The target was a DUF493 domain-containing protein, with this sequence: MTTCPRPEQTFPQRVPFKIIGRGADMDPAAMAALIQTHLGPQPEADRAHGTAAKGAYTSYTFWVTLPHADAEAPLRAALQGLPGVVMQL

The starting minibinder had this sequence: SEEEEALLYSDSIVEIHIRRLVKFFSKNRENVEEILIAELPFSPRKVRRRIFKRLMEELPGLRETIERAEAELNQ

Co-folded model of the target and the binder:
């Protein structure tokens, strides 16, 4: 039995993507579409998102399953380009 | 659920979130309070407290703003 990798280096890995920006300009359906384009179909339980808001700002939380380490950066770059997005966690 | 989310907030995930917040707020001092309040309400309370403590340590010029955001979220 080989040694197990550290947990944050093990894939596939289910992680939260938090996308924050101006709520009037953002569209969570566009976010879900980018996630599906980059990562493929997501489990039904993960197709919904959390939403929180304060003033002009809204935060969306998607639980995504990353198939490998290289999948995250391209997806985050695409998400950053969507209208209204200010930052991601 | 909060318990399920807490399990996914390992020490390395929390550290990554802190690094991203510090990087962003080092360059973008506007609307810090609103952004923190929008982002953190569905994080587990212990995770949120750790993040705020670390943000005040890393961004001392924003301490009062960060304290106001934490106070609002704890109401």
């Amino acid at each position: 039995m080989t040694t197990c990798p550290r947990p944050e280096q093990t894939f596939p890995q289910r992680v939260p993507f938090k996308i924050i920006g101006r709520g009037a300009d953002m569209d969570p359906a566009a976010m879900a579409a980018l996630i599906q384009t980059h990562l493929g179909p997501q489990p039904e339980a993960d197709r919904a998102h959390g939403t929180a808001a304060k003033g002009a700002y809204t935060s969306y939380t998607f639980w995504v399953t990353l198939p490998h380490a290289d999948a995250e950066a391209p997806l985050r770059a695409a998400l950053q380009g969507l209208p209204g997005v200010v930052m991601q966690l | 659920s909060e318990e399920e989310e807490a399990l996914l907030y390992s020490d390395s995930i929390v550290e990554i979130h802190i690094r991203r917040l510090v990087k962003f707020f080092s360059k973008n001092r506007e609307n810090v309070e609103e952004i923190l309040i929008a982002e953190l309400p569905f994080s587990p309370r212990k995770v949120r407290r750790r993040i705020f403590k670390r943000l005040m340590e890393e961004l001392p010029g924003l301490r009062e703003t960060i304290e106001r955001a934490e106070a609002e979220l704890n109401q």

All the structures and binding effects described here were computed rather than measured.

The first trial made the substitution E39Y in the binder's third helix, where the glutamate lay against target I20 and L89. The variant was predicted to be about as good a binder as the starting design, which remained the template, the best design so far. Tyrosine kept both contacts and added target K18, while binder Y9 gained target P16 and W63. Extra contacts alone were evidently not enough.

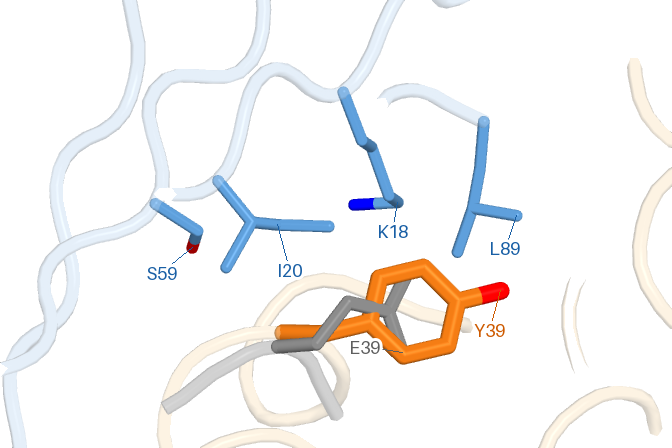
E39Y is shown with the old side chain in gray, the new one in orange, and target K18, I20, S59 and L89 in blue. The close-ups each come from a single predicted structure, whose polar contacts are dashed; the discussion ignores those that don't recur across predictions.

Next came F42S, in the loop after that helix, where phenylalanine rested on target T51 and A52. With the template as the baseline, F42S raised predicted affinity, and it was carried forward. Serine made a hydrogen bond to target K18, binder Y9 settled on target P16 and W63, and binder I13 also reached P16. Removing the ring may have let the binder sit closer.

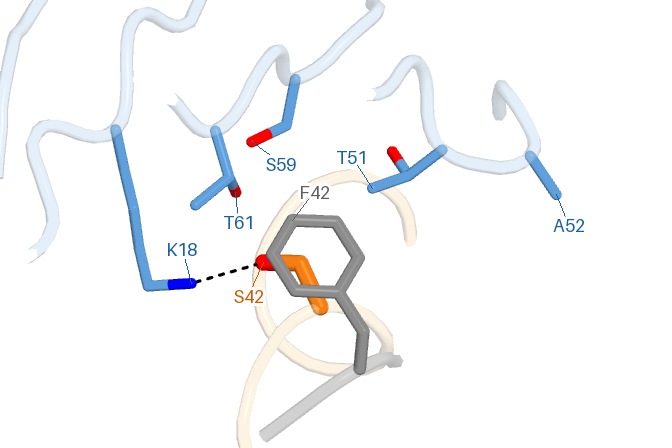
F42S is shown with target K18, T51, A52, S59 and T61.

Back in the third helix, A38V enlarged an alanine that touched target Y57. The binder's modelled hold on the target was essentially unchanged, so alanine stayed. Valine reached target A52, A53, K54 and S59 as well as Y57, which suggested room for a slightly larger nonpolar group but little reward for supplying one.

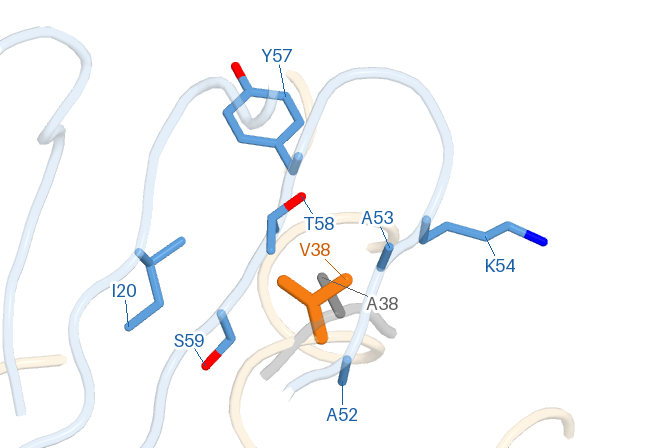
A38V is shown among target A52, A53, K54, Y57 and S59.

One turn earlier, I35S replaced an isoleucine that also leaned on target Y57. Set against the template, this variant was predicted to bind far more weakly. It could not be placed reliably on the target, so its contacts were unknown. A small polar serine probably could not supply the nonpolar surface that isoleucine offered the tyrosine ring.

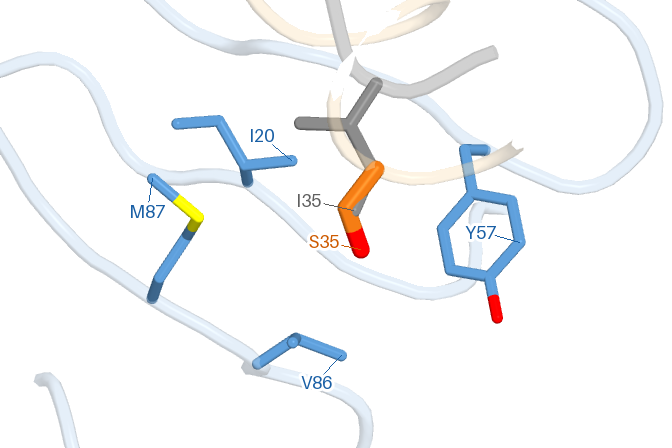
I35S is shown with target I20, Y57, V86 and M87.

A38E returned to the alanine beside target Y57. With this substitution, computed binding weakened sharply. Glutamate touched target K54 instead, and that lysine lost both its contact with binder I37 and its salt bridge to binder E72. Since valine had been tolerated, the likely trouble was a longer, charged side chain disturbing the arrangement around the lysine.

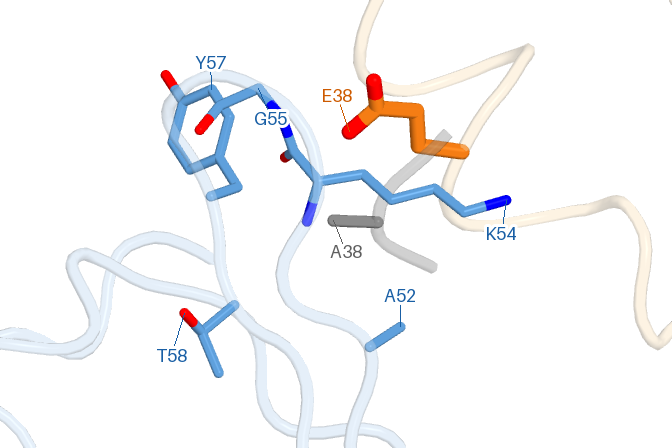
A38E is shown near target A52, K54, G55, Y57 and T58.

In the binder's second helix, F24P removed a ring that covered target V86 and M87. It appeared highly detrimental to predicted binding, and no dependable bound arrangement emerged. Proline both removes the aromatic surface and lacks the backbone hydrogen-bond donor that a helix uses, and this trial could not separate the two effects.

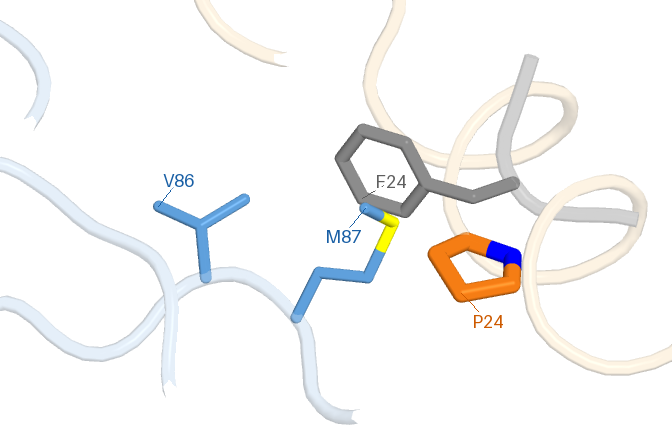
F24P is shown beside target V86 and M87.

Earlier in the same helix, I13N changed an isoleucine that sat against target P16. The variant was predicted to be a worse binder than the template. Asparagine only grazed the proline, and binder Y9 lost its contact there and its hydrogen bond to target K18. Binder E4 gained target R14 and took over from binder E5 at target W63, but this apparently did not repay the lost nonpolar packing.

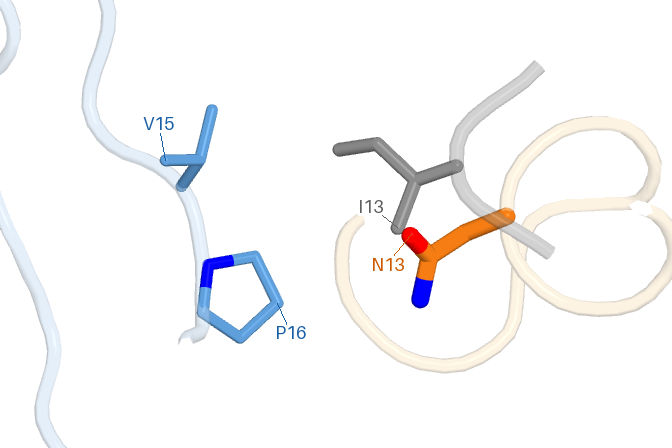
I13N is shown beside target V15 and P16.

S42E exchanged the loop serine that was hydrogen-bonded to target K18. It kept predicted affinity near the template's level, and serine was retained. Glutamate only brushed target T51, and binder Y9 also lost its bond to K18. Meanwhile, binder E4 paired with target R14, and binder E4 and L7 met target W63, so a shifted first helix may have compensated.

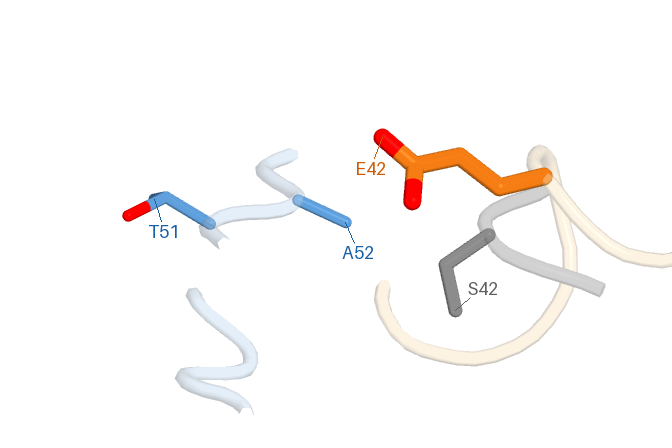
S42E is shown with target T51 and A52, with the old binder laid onto the new pose.

H17K altered a second-helix histidine that lay against target K18 and L89. In this variant, the binder's computed hold was much weaker. Lysine kept the L89 contact but brought its positive charge close to target R76, and binder Y9 came away from target K18. Charge repulsion and loss of the ring's packing were both plausible causes.

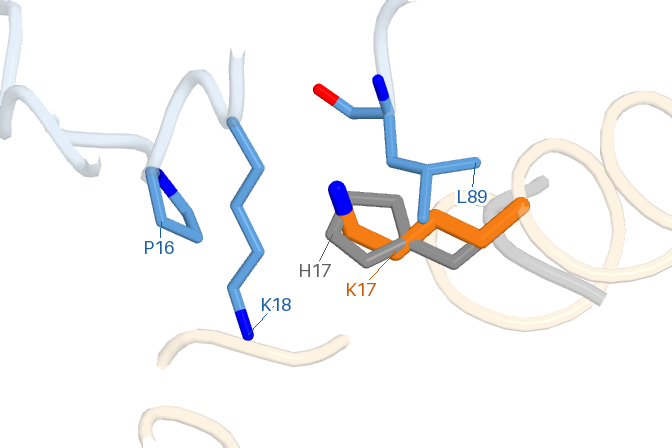
H17K is shown with target P16, K18 and L89.

Then came Y9L, in the loop between the first two helices. The tyrosine touched target P16, K18 and W63 and was hydrogen-bonded to the lysine. Variant and template were predicted to bind about equally, and tyrosine stayed. Leucine scarcely reached target W63, and binder E5 and L8 lost that residue too. The contacts did not explain why these losses cost so little.

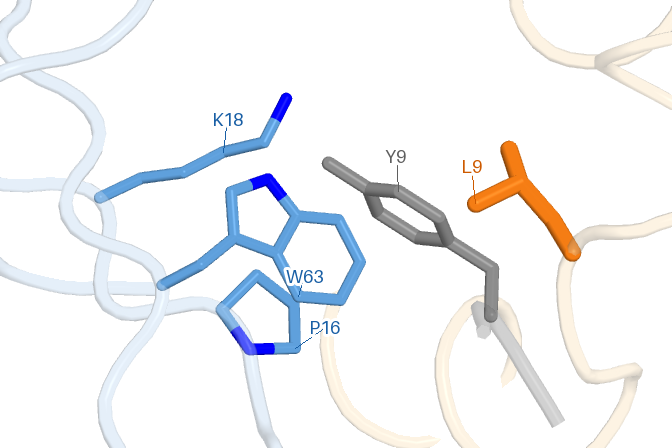
Y9L is shown with target P16, K18 and W63.

S42W put tryptophan in place of the serine bonded to target K18. With it, predicted binding weakened. Tryptophan found no lasting partner, binder Y9 lost target K18, and binder I13 lost target P16. Serine and glutamate had fared alike here, and both aromatic residues ranked below serine, so avoiding a bulky ring seemed to matter more than any particular hydrogen bond.

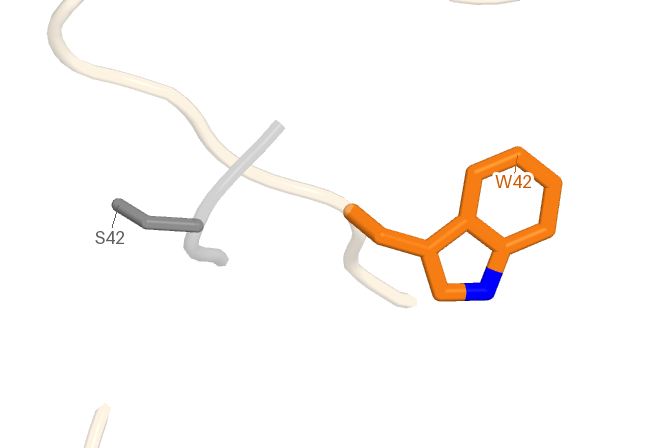
S42W is shown with the old binder laid onto the new pose and no target residue close enough to draw.

I13V trimmed the isoleucine on target P16 by one carbon. It appeared inconsequential for modelled binding and was not kept. Valine still rested on the proline, while binder A38 gained target K54 and binder E5 lost target W63. Taken with the asparagine result, this suggested that nonpolar character counted for more than exact size.

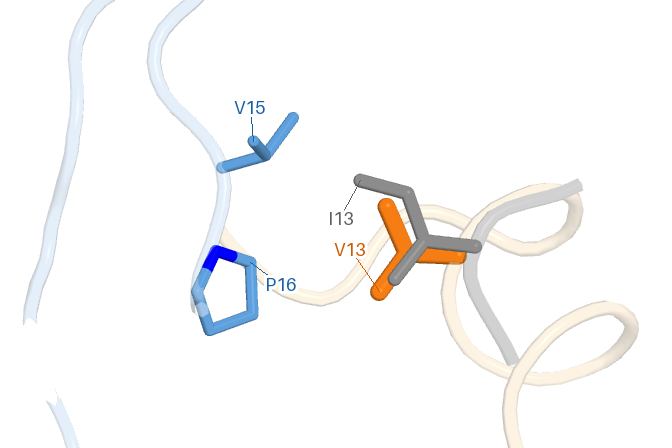
I13V is shown beside target V15 and P16.

At the end of the third helix, P41G replaced a proline that had no steady target contact in the template. The variant was predicted to be a better binder and became the new template. Glycine made no steady contact either. Elsewhere, binder E4 formed a salt bridge with target R14, binder E4 and L7 replaced E5 on target W63, and binder Y9 lost target P16 and its bond to K18. A similar shift had brought no gain with S42E, so added backbone freedom was perhaps the better explanation.

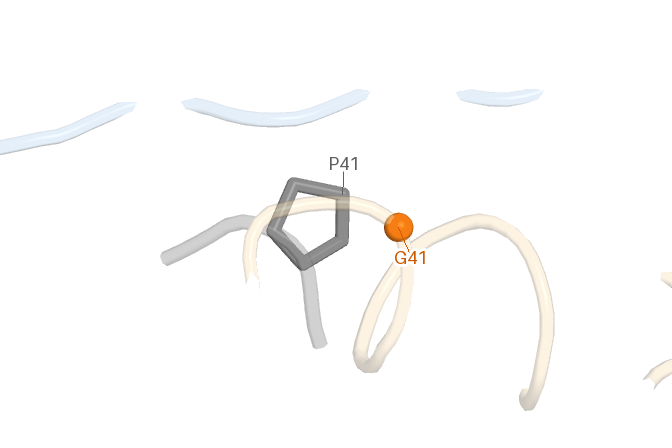
P41G is shown with no target residue close enough to draw.

H17Q revisited the histidine against target K18 and L89. Relative to the new template, it lowered predicted affinity. Glutamine kept K18 but let go of L89, although binder E39 gained target I20. Lysine and glutamine had each preserved only part of histidine's packing, suggesting that the flat ring was better shaped to span both target residues.

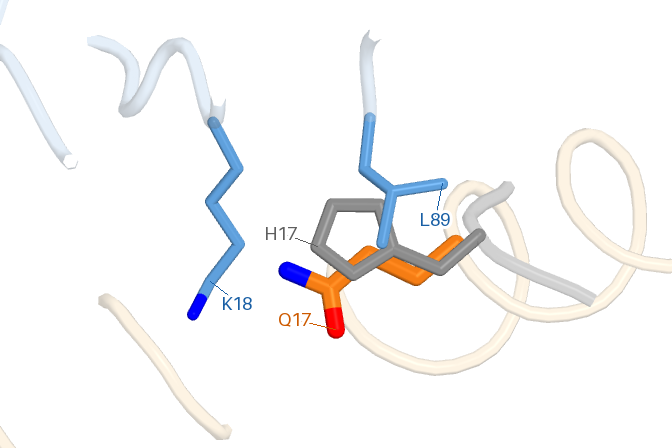
H17Q is shown with target K18 and L89.

F24L swapped the phenylalanine over target V86 and M87 for leucine. The binder's expected hold was far weaker, and the variant had no trustworthy placement on the target. Leucine is nonpolar and sits comfortably in helices, so helix disruption could not account for both substitutions at this position. The broad aromatic ring itself was probably needed.

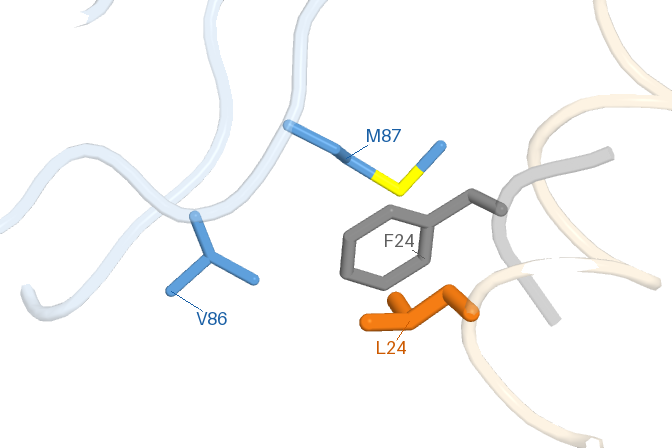
F24L is shown beside target V86 and M87.

One turn away, R20D reversed a charge. The arginine formed a salt bridge with target E72 and lay on target L89, though it was also near the positive target R76. Compared with the template, the variant was predicted to bind far more weakly. Aspartate lost the bridge and merely skimmed target T2 and L89, while binder E4 came near the like-charged target D46. Arginine's charge and reach probably both mattered.

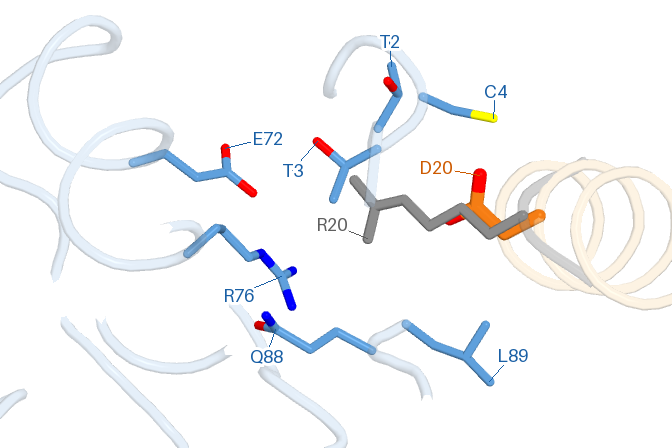
R20D is shown with target residues including T2, E72, R76 and L89.

E39G removed a third-helix side chain that, in this template, touched target K18 and L89, formed a salt bridge with that lysine and was hydrogen-bonded to target S59. With E39G, predicted binding improved greatly, and the variant became the template. Glycine made only glancing contact with those residues and target I20. Binder Y9 regained target P16 and K18, hydrogen bond included, as binder E4 and L7 withdrew. Since tyrosine had earlier only matched glutamate, the likely benefit was removing bulk so that the helix could settle against the target's strands.

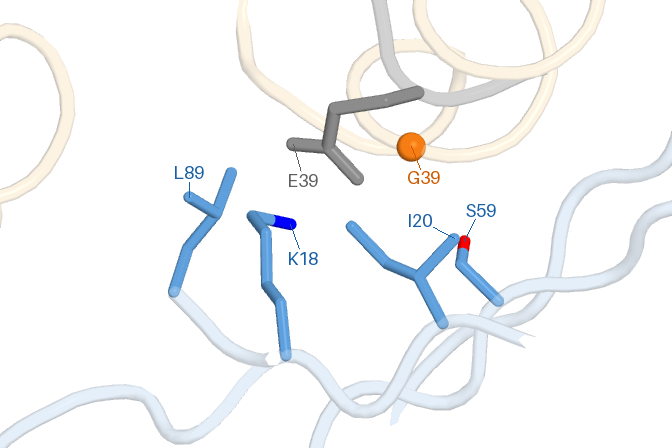
E39G is shown with target K18, I20, S59 and L89.

In the first helix, E5L replaced a glutamate that only lightly touched target H49 and W63. It appeared to make little difference to computed binding, and the template stood. Leucine did settle on W63, but this contact had come and gone in other trials and was probably peripheral.

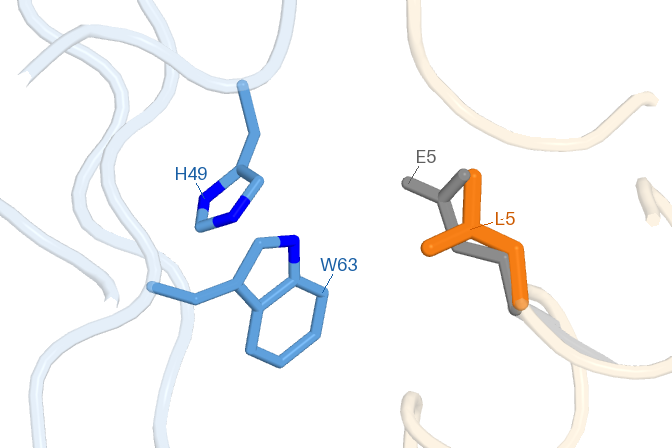
E5L is shown beside target H49 and W63.

The best design overall was F42S/P41G/E39G, predicted to bind far better than the start, with a confidently modelled interface. Its sequence was: SEEEEALLYSDSIVEIHIRRLVKFFSKNRENVEEILIAGLGSSPRKVRRRIFKRLMEELPGLRETIERAEAELNQ

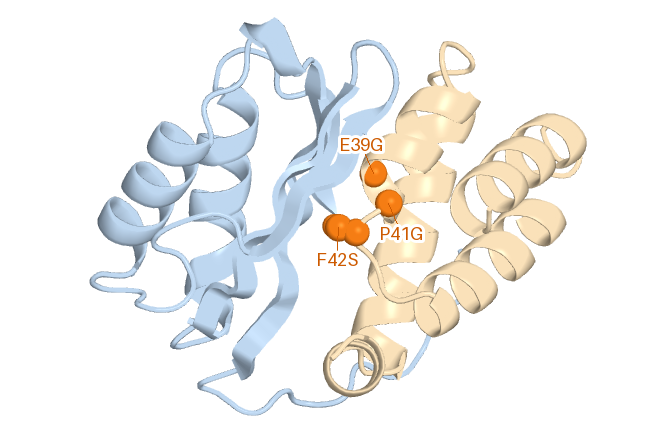
The whole final complex is shown with the target in pale blue, the binder in pale orange, and the side chains that differ from the start as orange spheres.

So what did this target want from a binder? Along the binder's second helix, the predictions favored an aromatic F24 over target V86 and M87, a long, positive R20 reaching target E72, and H17 spanning target K18 and L89. Position 13 suited a nonpolar side chain, isoleucine or valine, against target P16. In the third helix, they favored a nonpolar I35 and a small, uncharged residue at 38, both against target Y57. Binder positions 5 and 9 were more forgiving, each accepting leucine.

Where the third helix ran into its loop, the predictions favored leaving space, with glycine at 39 and 41 and a polar residue such as serine at 42. In the final model, binder S42 and S43 were hydrogen-bonded to target K18, S42 also to target T61, and the backbone of binder A38 to target S59. The things to avoid were aromatic bulk at 42, glutamate at 38, lysine or glutamine at 17, a reversed charge at 20, polar replacements at 13 and 35, and loss of the ring at 24.